The target is a SnoaL-like domain-containing protein.

Target sequence: MHPFRKAVESDDMDAVAALLADDVVFTSPVAFQPYAGKPITAAILRAVARVFEDFTYVREIANPDGRDHALVFTATVAGKKLQGCDFLHFDEHGRIDEFTVMVRPLSAAMALSEAMGAQFDRIAKEAAGE

Starting minibinder sequence: SKLSPKEQAEKLIRELDELFEKYGSPESKKYFKMFEELKEEFKKAKTDKEYDKIKKALIVTKGYFVELINQ

Co-folded model of the target and the binder:
């Protein structure tokens, strides 16, 4: 089991943050503009962990060198079931430097967008110094 | 060789001033409130660490507001 998957399934968001490269670029499934940097990305991932219910990885796909991973998941947000994929790229040090998330269907993506909007104040504060 | 934390925060403040002038609305009120608070913190800030914290919060605020604009 990949350490990232283990950390997420253990709800160990400190361990998840420790796997991020300092220069990670995070691309949200519900916003066009990506975010750069570990503090901002970690704050967003902590918020996602608060928003998702019944989160489960159901499939893992990796290329032969292990640098690219796709982790398919299911979750619930605001009573709506969703399916998504975490696309991860690992640098030479085993740290995540690209993190892209895609989700379906549209109604669940809209619920996720609304729930993440409610996290704005906490994300901004945690990114700044929490 | 690159922008200081203070200069990065200043650039974000200018960008957000323009965005709020053009696209501000009742729906963006919570982002505007955070932006005004960050501008007040910027006036009081003195260290690179303080400017860097303000910059990170400005990045998040801009990201949320731009997404609202694009809806």
């Amino acid at each position: 089991m990949h350490p990232f998957r283990k950390a997420v399934e253990s709800d160990d968001m400190d361990a998840v943050a420790a796997l991020l490269a300092d220069d990670v670029v995070f691309t949200s499934p519900v916003a066009f503009q990506p975010y750069a940097g570990k503090p901002i990305t970690a704050a967003i991932l902590r918020a996602v962990a608060r928003v998702f219910e019944d989160f489960t990885y159901v499939r893992e796909i990796a290329n032969p060198d292990g640098r690219d991973h796709a982790l398919v998941f299911t979750a619930t947000v605001a009573g709506k079931k969703l399916q998504g994929c975490d696309f991860l790229h690992f640098d030479e040090h085993g740290r995540i430097d690209e993190f892209t998330v895609m989700v379906r269907p549209l109604s669940a993506a809209m619920a996720l967008s609304e729930a993440m909007g409610a996290q704005f104040d906490r994300i901004a504060k945690e990114a700044a110094g929490e | 060789s690159k922008l200081s934390p203070k200069e990065q925060a200043e650039k974000l403040i200018r960008e957000l001033d323009e965005l709020f002038e053009k696209y501000g609305s009742p729906e963006s009120k919570k982002y505007f409130k955070m932006f005004e608070e960050l501008k007040e913190e910027f006036k009081k800030a003195k260290t690179d660490k303080e400017y860097d914290k303000i910059k990170k919060a400005l990045i998040v605020t801009k990201g949320y507001f731009v997404e609202l604009i694009n809806q």

All structures here come from modelling, and every effect on binding is predicted from them rather than measured.

## Trial 1: Thr61→Leu

Thr61, in the binder's third helix, lies against target Phe120. With Thr61→Leu, the design is expected to be a weaker binder than the starting sequence, which remains the parent. Leucine still meets Phe120, and binder Met34 gains a contact with target Ala124, so the contacts do not explain the loss.

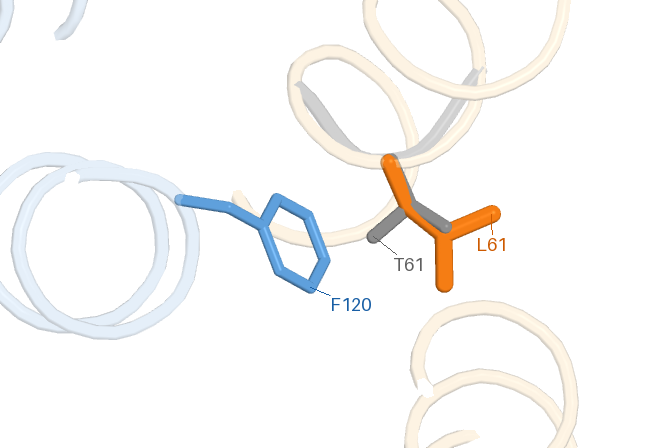
Thr61→Leu beside target Phe120, with the old side chain in gray, the new one in orange and the target in blue. Throughout, dashed lines are the polar contacts of just the one model drawn; only those that persist from model to model count as bonds in the text.

## Trial 2: Tyr31→Asn

Tyr31→Asn replaces a ring in the binder's second helix that also rests on target Phe120. A much weaker binder is expected, and the mutation is dropped. The variant cannot be placed reliably on the target. A short, polar amide is probably a poor substitute for the broad surface that tyrosine offers Phe120.

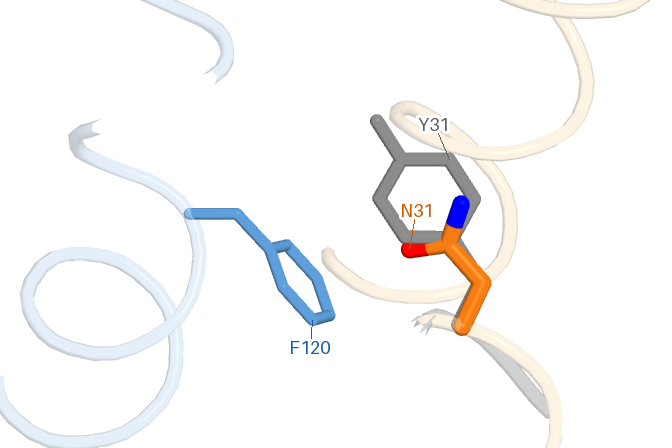
Tyr31→Asn near target Phe120, with the variant overlaid on the parent's pose.

## Trial 3: Met34→Gln

One turn along, binder Met34 also touches target Phe120. Met34→Gln is expected to make a weaker binder, so methionine stays. Glutamine keeps the contact and is similar in length, which suggests that its polar end suits the aromatic ring less well than methionine's nonpolar thioether.

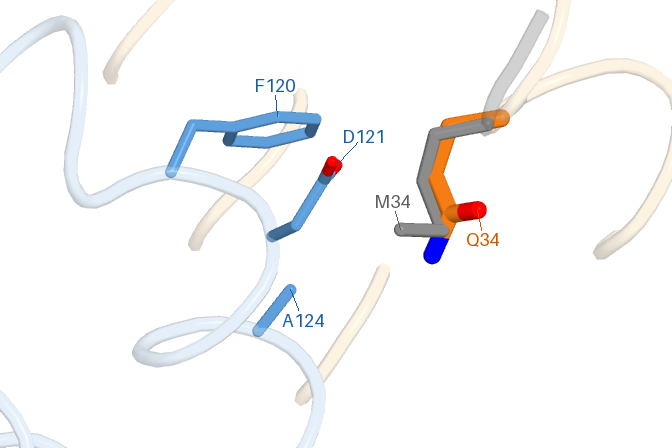
Met34→Gln with target Phe120, Asp121 and Ala124.

## Trial 4: Val60→Ala

Val60, in the binder's third helix, sits among target Ile40, Phe120, Ile123 and Ala124. The Val60→Ala variant is expected to be a far weaker binder and is set aside. Modelling finds no dependable bound arrangement for it, perhaps because alanine is too small to fill this hydrophobic hollow.

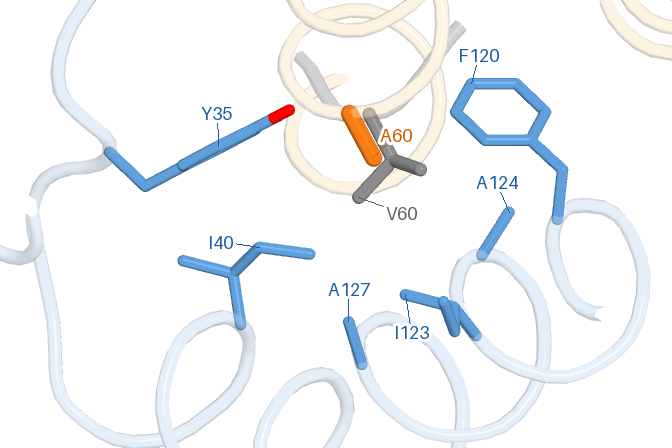
Val60→Ala among target residues including Ile40, Phe120, Ile123 and Ala124.

## Trial 5: Glu67→Ala

Late in the third helix, binder Glu67 contacts target Ala31 and hydrogen-bonds to the backbone of target Phe32. Glu67→Ala gives what is expected to be a weaker binder, leaving the parent sequence unchanged. The variant's placement is uncertain, but a methyl group cannot form that hydrogen bond and probably falls short of the target loop.

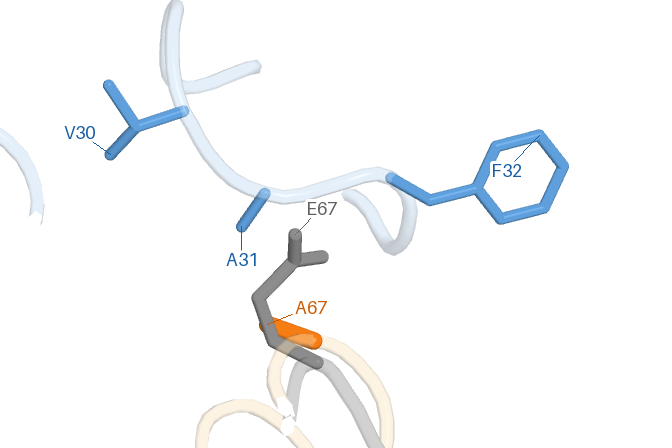
Glu67→Ala beside target Val30, Ala31 and Phe32.

## Trial 6: Glu41→Lys

Glu41→Lys reverses the charge of a residue in the binder's second helix that has no consistent contact with the target. The result is expected to be a stronger binder and becomes the parent sequence. Lys41 forms a salt bridge with target Glu130. The gain may owe less to the bridge itself than to removing a negative charge near that glutamate.

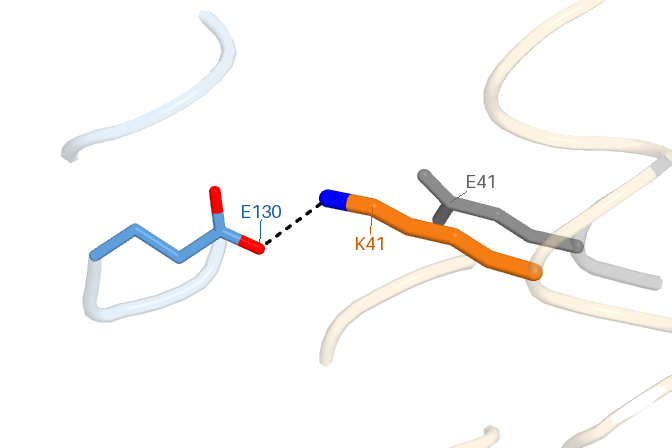
Glu41→Lys with target Glu130.

## Trial 7: Lys41→Arg

Lys41→Arg changes the binder residue now paired with target Glu130. The variant is expected to be a comparable binder, and lysine is retained. Arginine makes the same salt bridge, so the shape of the positive group seems to matter little.

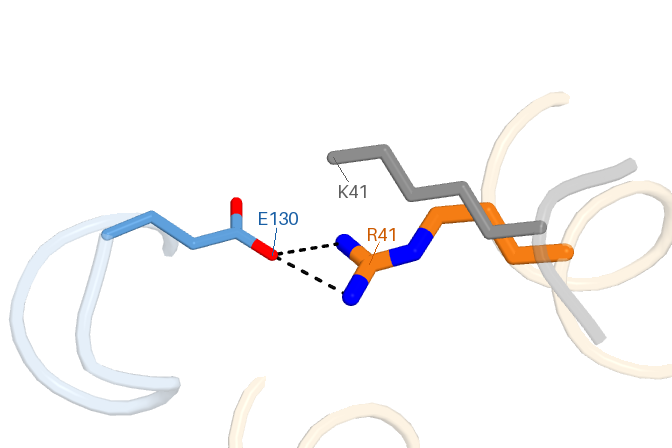
Lys41→Arg with target Glu130.

## Trial 8: Tyr64→Gln

Tyr64, in the binder's third helix, lies against target Met116, Gly117, Phe120 and Ile123 and hydrogen-bonds to the Met116 backbone. Tyr64→Gln is expected to yield a much weaker binder and is not kept. No reliable pose emerges. Glutamine can form hydrogen bonds, but it probably cannot cover this largely nonpolar patch as a ring does.

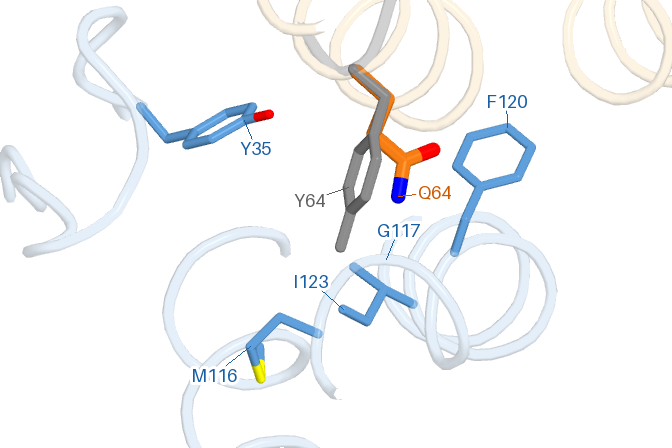
Tyr64→Gln overlaid on the parent's pose, near target Tyr35, Met116, Gly117, Phe120 and Ile123.

## Trial 9: Lys30→Met

From the second helix, binder Lys30 hydrogen-bonds to the backbone of target Gly117. A far weaker binder is expected from Lys30→Met, so lysine stays. The model cannot settle where the variant sits. Methionine has similar reach but no side-chain hydrogen-bond donor, a likely cause of the loss.

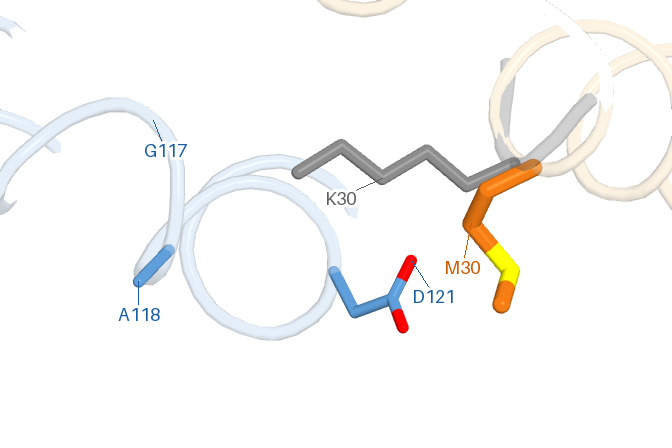
Lys30→Met overlaid on the parent's pose, near target Gly117, Ala118 and Asp121.

## Trial 10: Val66→Thr

Val66, in the binder's third helix, only grazes target Gln33. With Val66→Thr, the design is expected to be about as strong a binder as before, and the parent sequence stands. Threonine brushes Gln33 just as lightly, suggesting that a hydroxyl changes little at this edge of the interface.

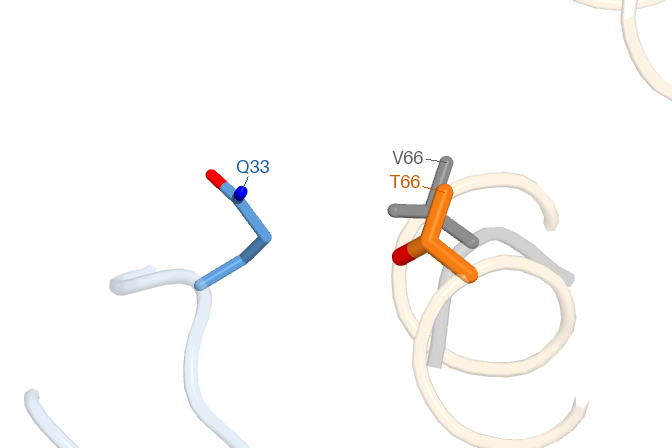
Val66→Thr beside target Gln33.

## Trial 11: Glu67→Lys

Glu67→Lys reverses the charge of the binder residue that meets target Ala31 and the Phe32 backbone. This variant is expected to be a weaker binder and is discarded. Lysine touches target Val30 and Ala31 and hydrogen-bonds to both the backbone and side chain of target Ser113. The bond to Phe32 is gone, and the new contacts apparently do not make up for it.

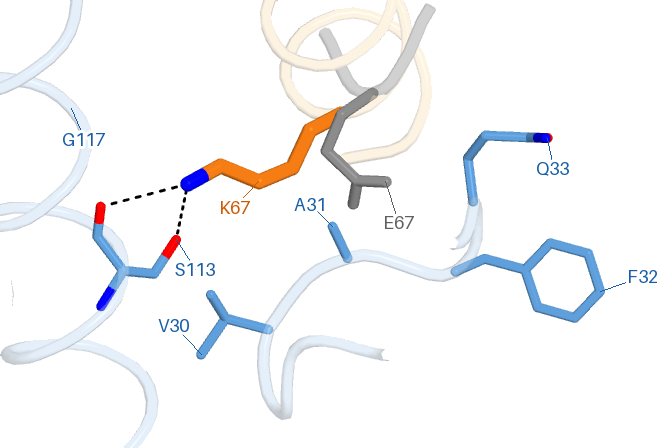
Glu67→Lys with target residues including Val30, Ala31, Phe32 and Ser113.

## Trial 12: Val60→Tyr

Val60→Tyr puts an aromatic side chain where the binder meets target Ile40, Phe120, Ile123 and Ala124. The expectation is a much weaker binder, and valine remains. The variant has no trustworthy placement. Taken with the alanine result, this suggests a space of limited size that alanine underfills and tyrosine crowds.

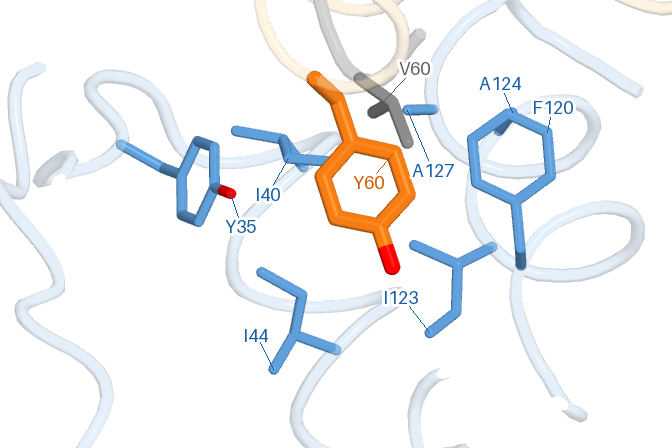
Val60→Tyr among target residues including Ile40, Phe120, Ile123 and Ala124.

## Trial 13: Tyr64→Phe

Tyr64→Phe removes the hydroxyl from the binder residue that hydrogen-bonds to the backbone of target Met116 and covers the surrounding patch. This design is expected to be a much stronger binder and takes over as the parent sequence. The ring keeps its contacts with target Met116, Gly117, Phe120 and Ile123, while binder Glu67 gains one with target Val30. The lost hydrogen bond may never have repaid the cost of taking a hydroxyl out of water and into nonpolar surroundings.

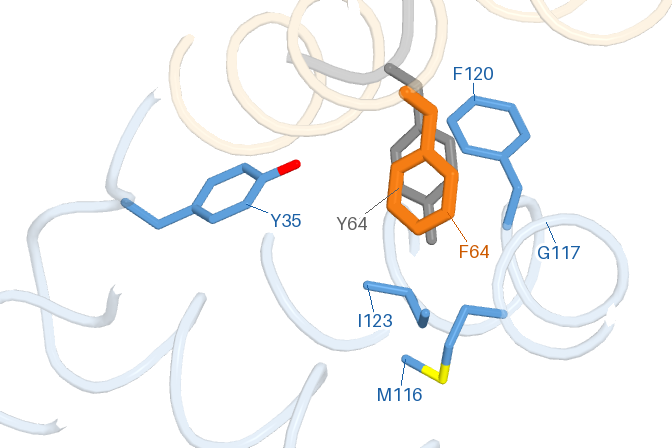
Tyr64→Phe with target Tyr35, Met116, Gly117, Phe120 and Ile123.

## Trial 14: Lys41→Met

Lys41→Met swaps the binder's salt-bridge partner for target Glu130 with a neutral side chain. An equally strong binder, or nearly so, is expected, and lysine is kept. Methionine makes no lasting target contact. Since the bridge appears dispensable, the earlier gain at this position probably comes mainly from removing glutamate.

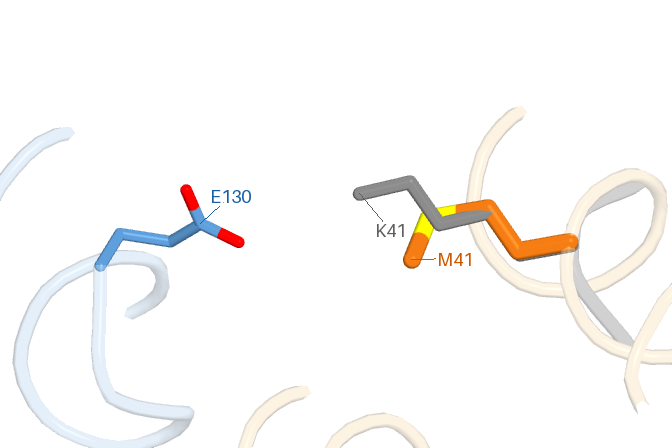
Lys41→Met with target Glu130.

## Trial 15: Tyr31→Ser

Binder Tyr31 leans on target Phe120. Tyr31→Ser is expected to produce a far weaker binder and is not carried forward. Serine hardly reaches Phe120, and neighbouring binder Lys30 loses its hydrogen bond to the backbone of target Gly117. As with asparagine, the missing ring is the likely cause, and it may also help hold Lys30 in position.

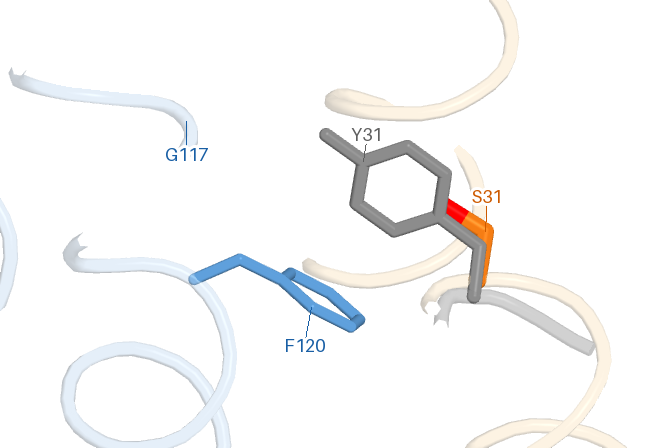
Tyr31→Ser with target Gly117 and Phe120.

## Trial 16: Phe64→Leu

Phe64→Leu places a branched aliphatic side chain where the binder contacts target Met116, Gly117, Phe120 and Ile123. The variant is expected to be a much weaker binder, so phenylalanine stays. Its bound pose is unresolved. Hydrophobicity alone seems insufficient here, and the patch probably needs the size and flat face of a ring.

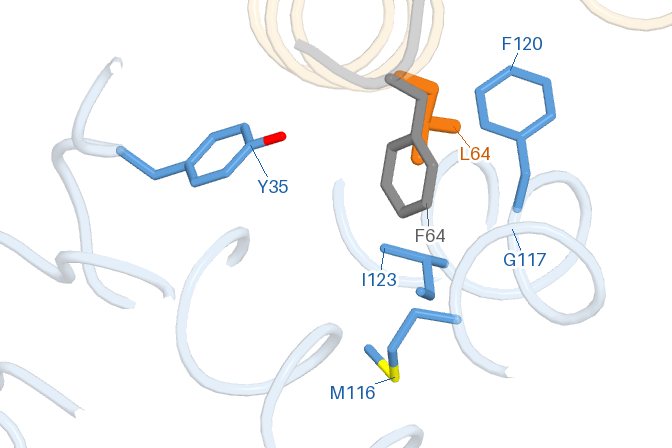
Phe64→Leu overlaid on the parent's pose, near target Tyr35, Met116, Gly117, Phe120 and Ile123.

## Trial 17: Lys56→Asn

Lys56, in the binder's third helix, runs along target Pro39, Ile40 and Ala127. A stronger binder is expected with Lys56→Asn, which joins the parent sequence. Asparagine gives up Pro39, still touches Ile40 and Ala127, and adds a hydrogen bond to the Ala127 backbone. Its short amide appears well placed for that bond, which may explain the gain.

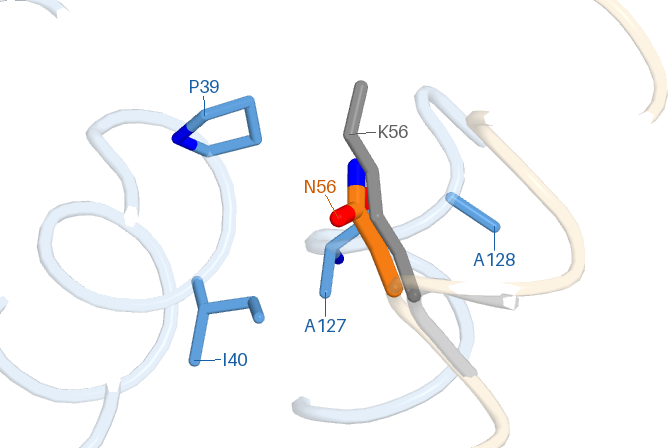
Lys56→Asn with target Pro39, Ile40, Ala127 and Ala128.

## Trial 18: Lys53→Arg

A turn earlier in that helix, binder Lys53 rests against target Ala128. Lys53→Arg is expected to leave the design a similar binder and is not adopted. Arginine keeps the same contact, which either long side chain can presumably supply.

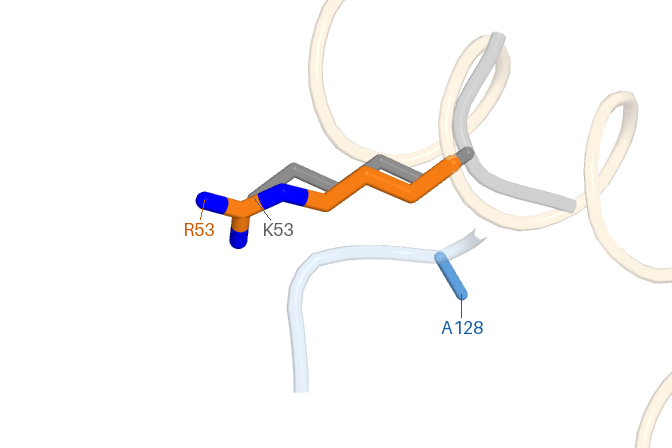
Lys53→Arg beside target Ala128.

## Trial 19: Gln71→Asn

Gln71, in the loop at the binder's C-terminus, makes only faint contact with target Ser113. The Gln71→Asn variant is expected to be neither a clearly stronger nor a clearly weaker binder, and glutamine remains. Asparagine has no persistent target contact, so this position probably contributes little.

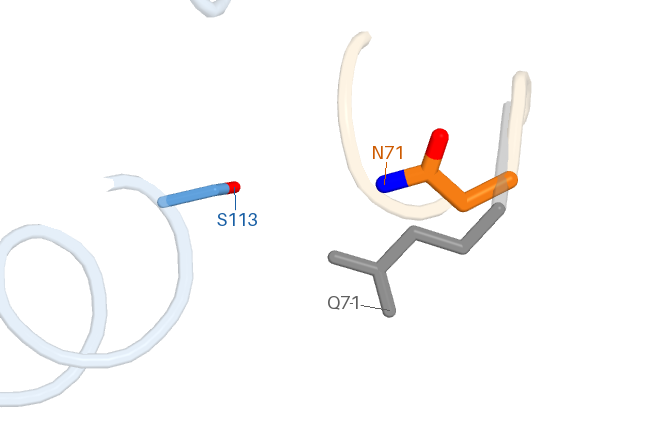
Gln71→Asn near target Ser113.

## The resulting design

The best design carries Glu41→Lys/Lys56→Asn/Tyr64→Phe. It is expected to be a much stronger binder than the starting sequence, and its interface is modelled with confidence.

Final sequence: SKLSPKEQAEKLIRELDELFEKYGSPESKKYFKMFEELKEKFKKAKTDKEYDKIKNALIVTKGFFVELINQ

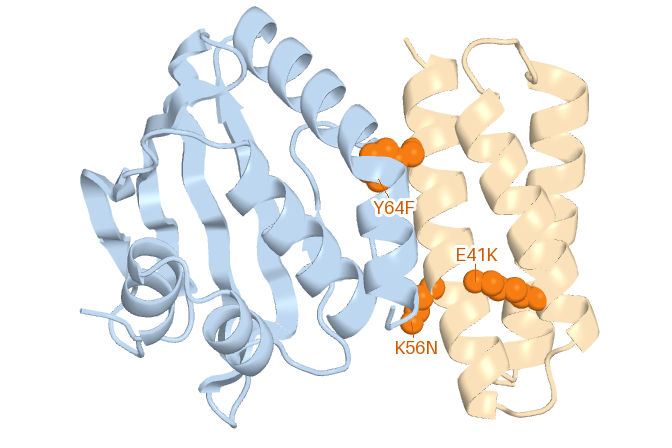
The whole final complex, with the target in pale blue, the binder in pale orange and the side chains that differ from the start as orange spheres.

## What this target wants

The predictions favor a closely fitted nonpolar surface around target Phe120, extending to Ile40, Met116, Ile123 and Ala124. On the binder, that means phenylalanine at 64, a valine-sized residue at 60, a large ring such as tyrosine at 31, and methionine over glutamine at 34. Thr61 is preferred to leucine. Binder Ile59 adds contacts with target Tyr35 and Ile40 but is untested.

Around this core, the predictions favor polar side chains that reach the target backbone: binder Lys30 to target Gly117, and binder Asn56 to target Ala127. Glutamate is preferred to alanine or lysine at binder position 67, although the final model shows only its contact with target Ala31. Position 41, near target Glu130, accepts lysine, arginine or methionine, while positions 53, 66 and 71 tolerate the conservative mutations tried.

The binder changes to avoid most, by these predictions, are losing the ring at 31 or 64, making 60 much smaller or larger, and removing the hydrogen-bond donor at 30. A hydroxyl on the ring at 64 and a glutamate at 41 are also disfavored.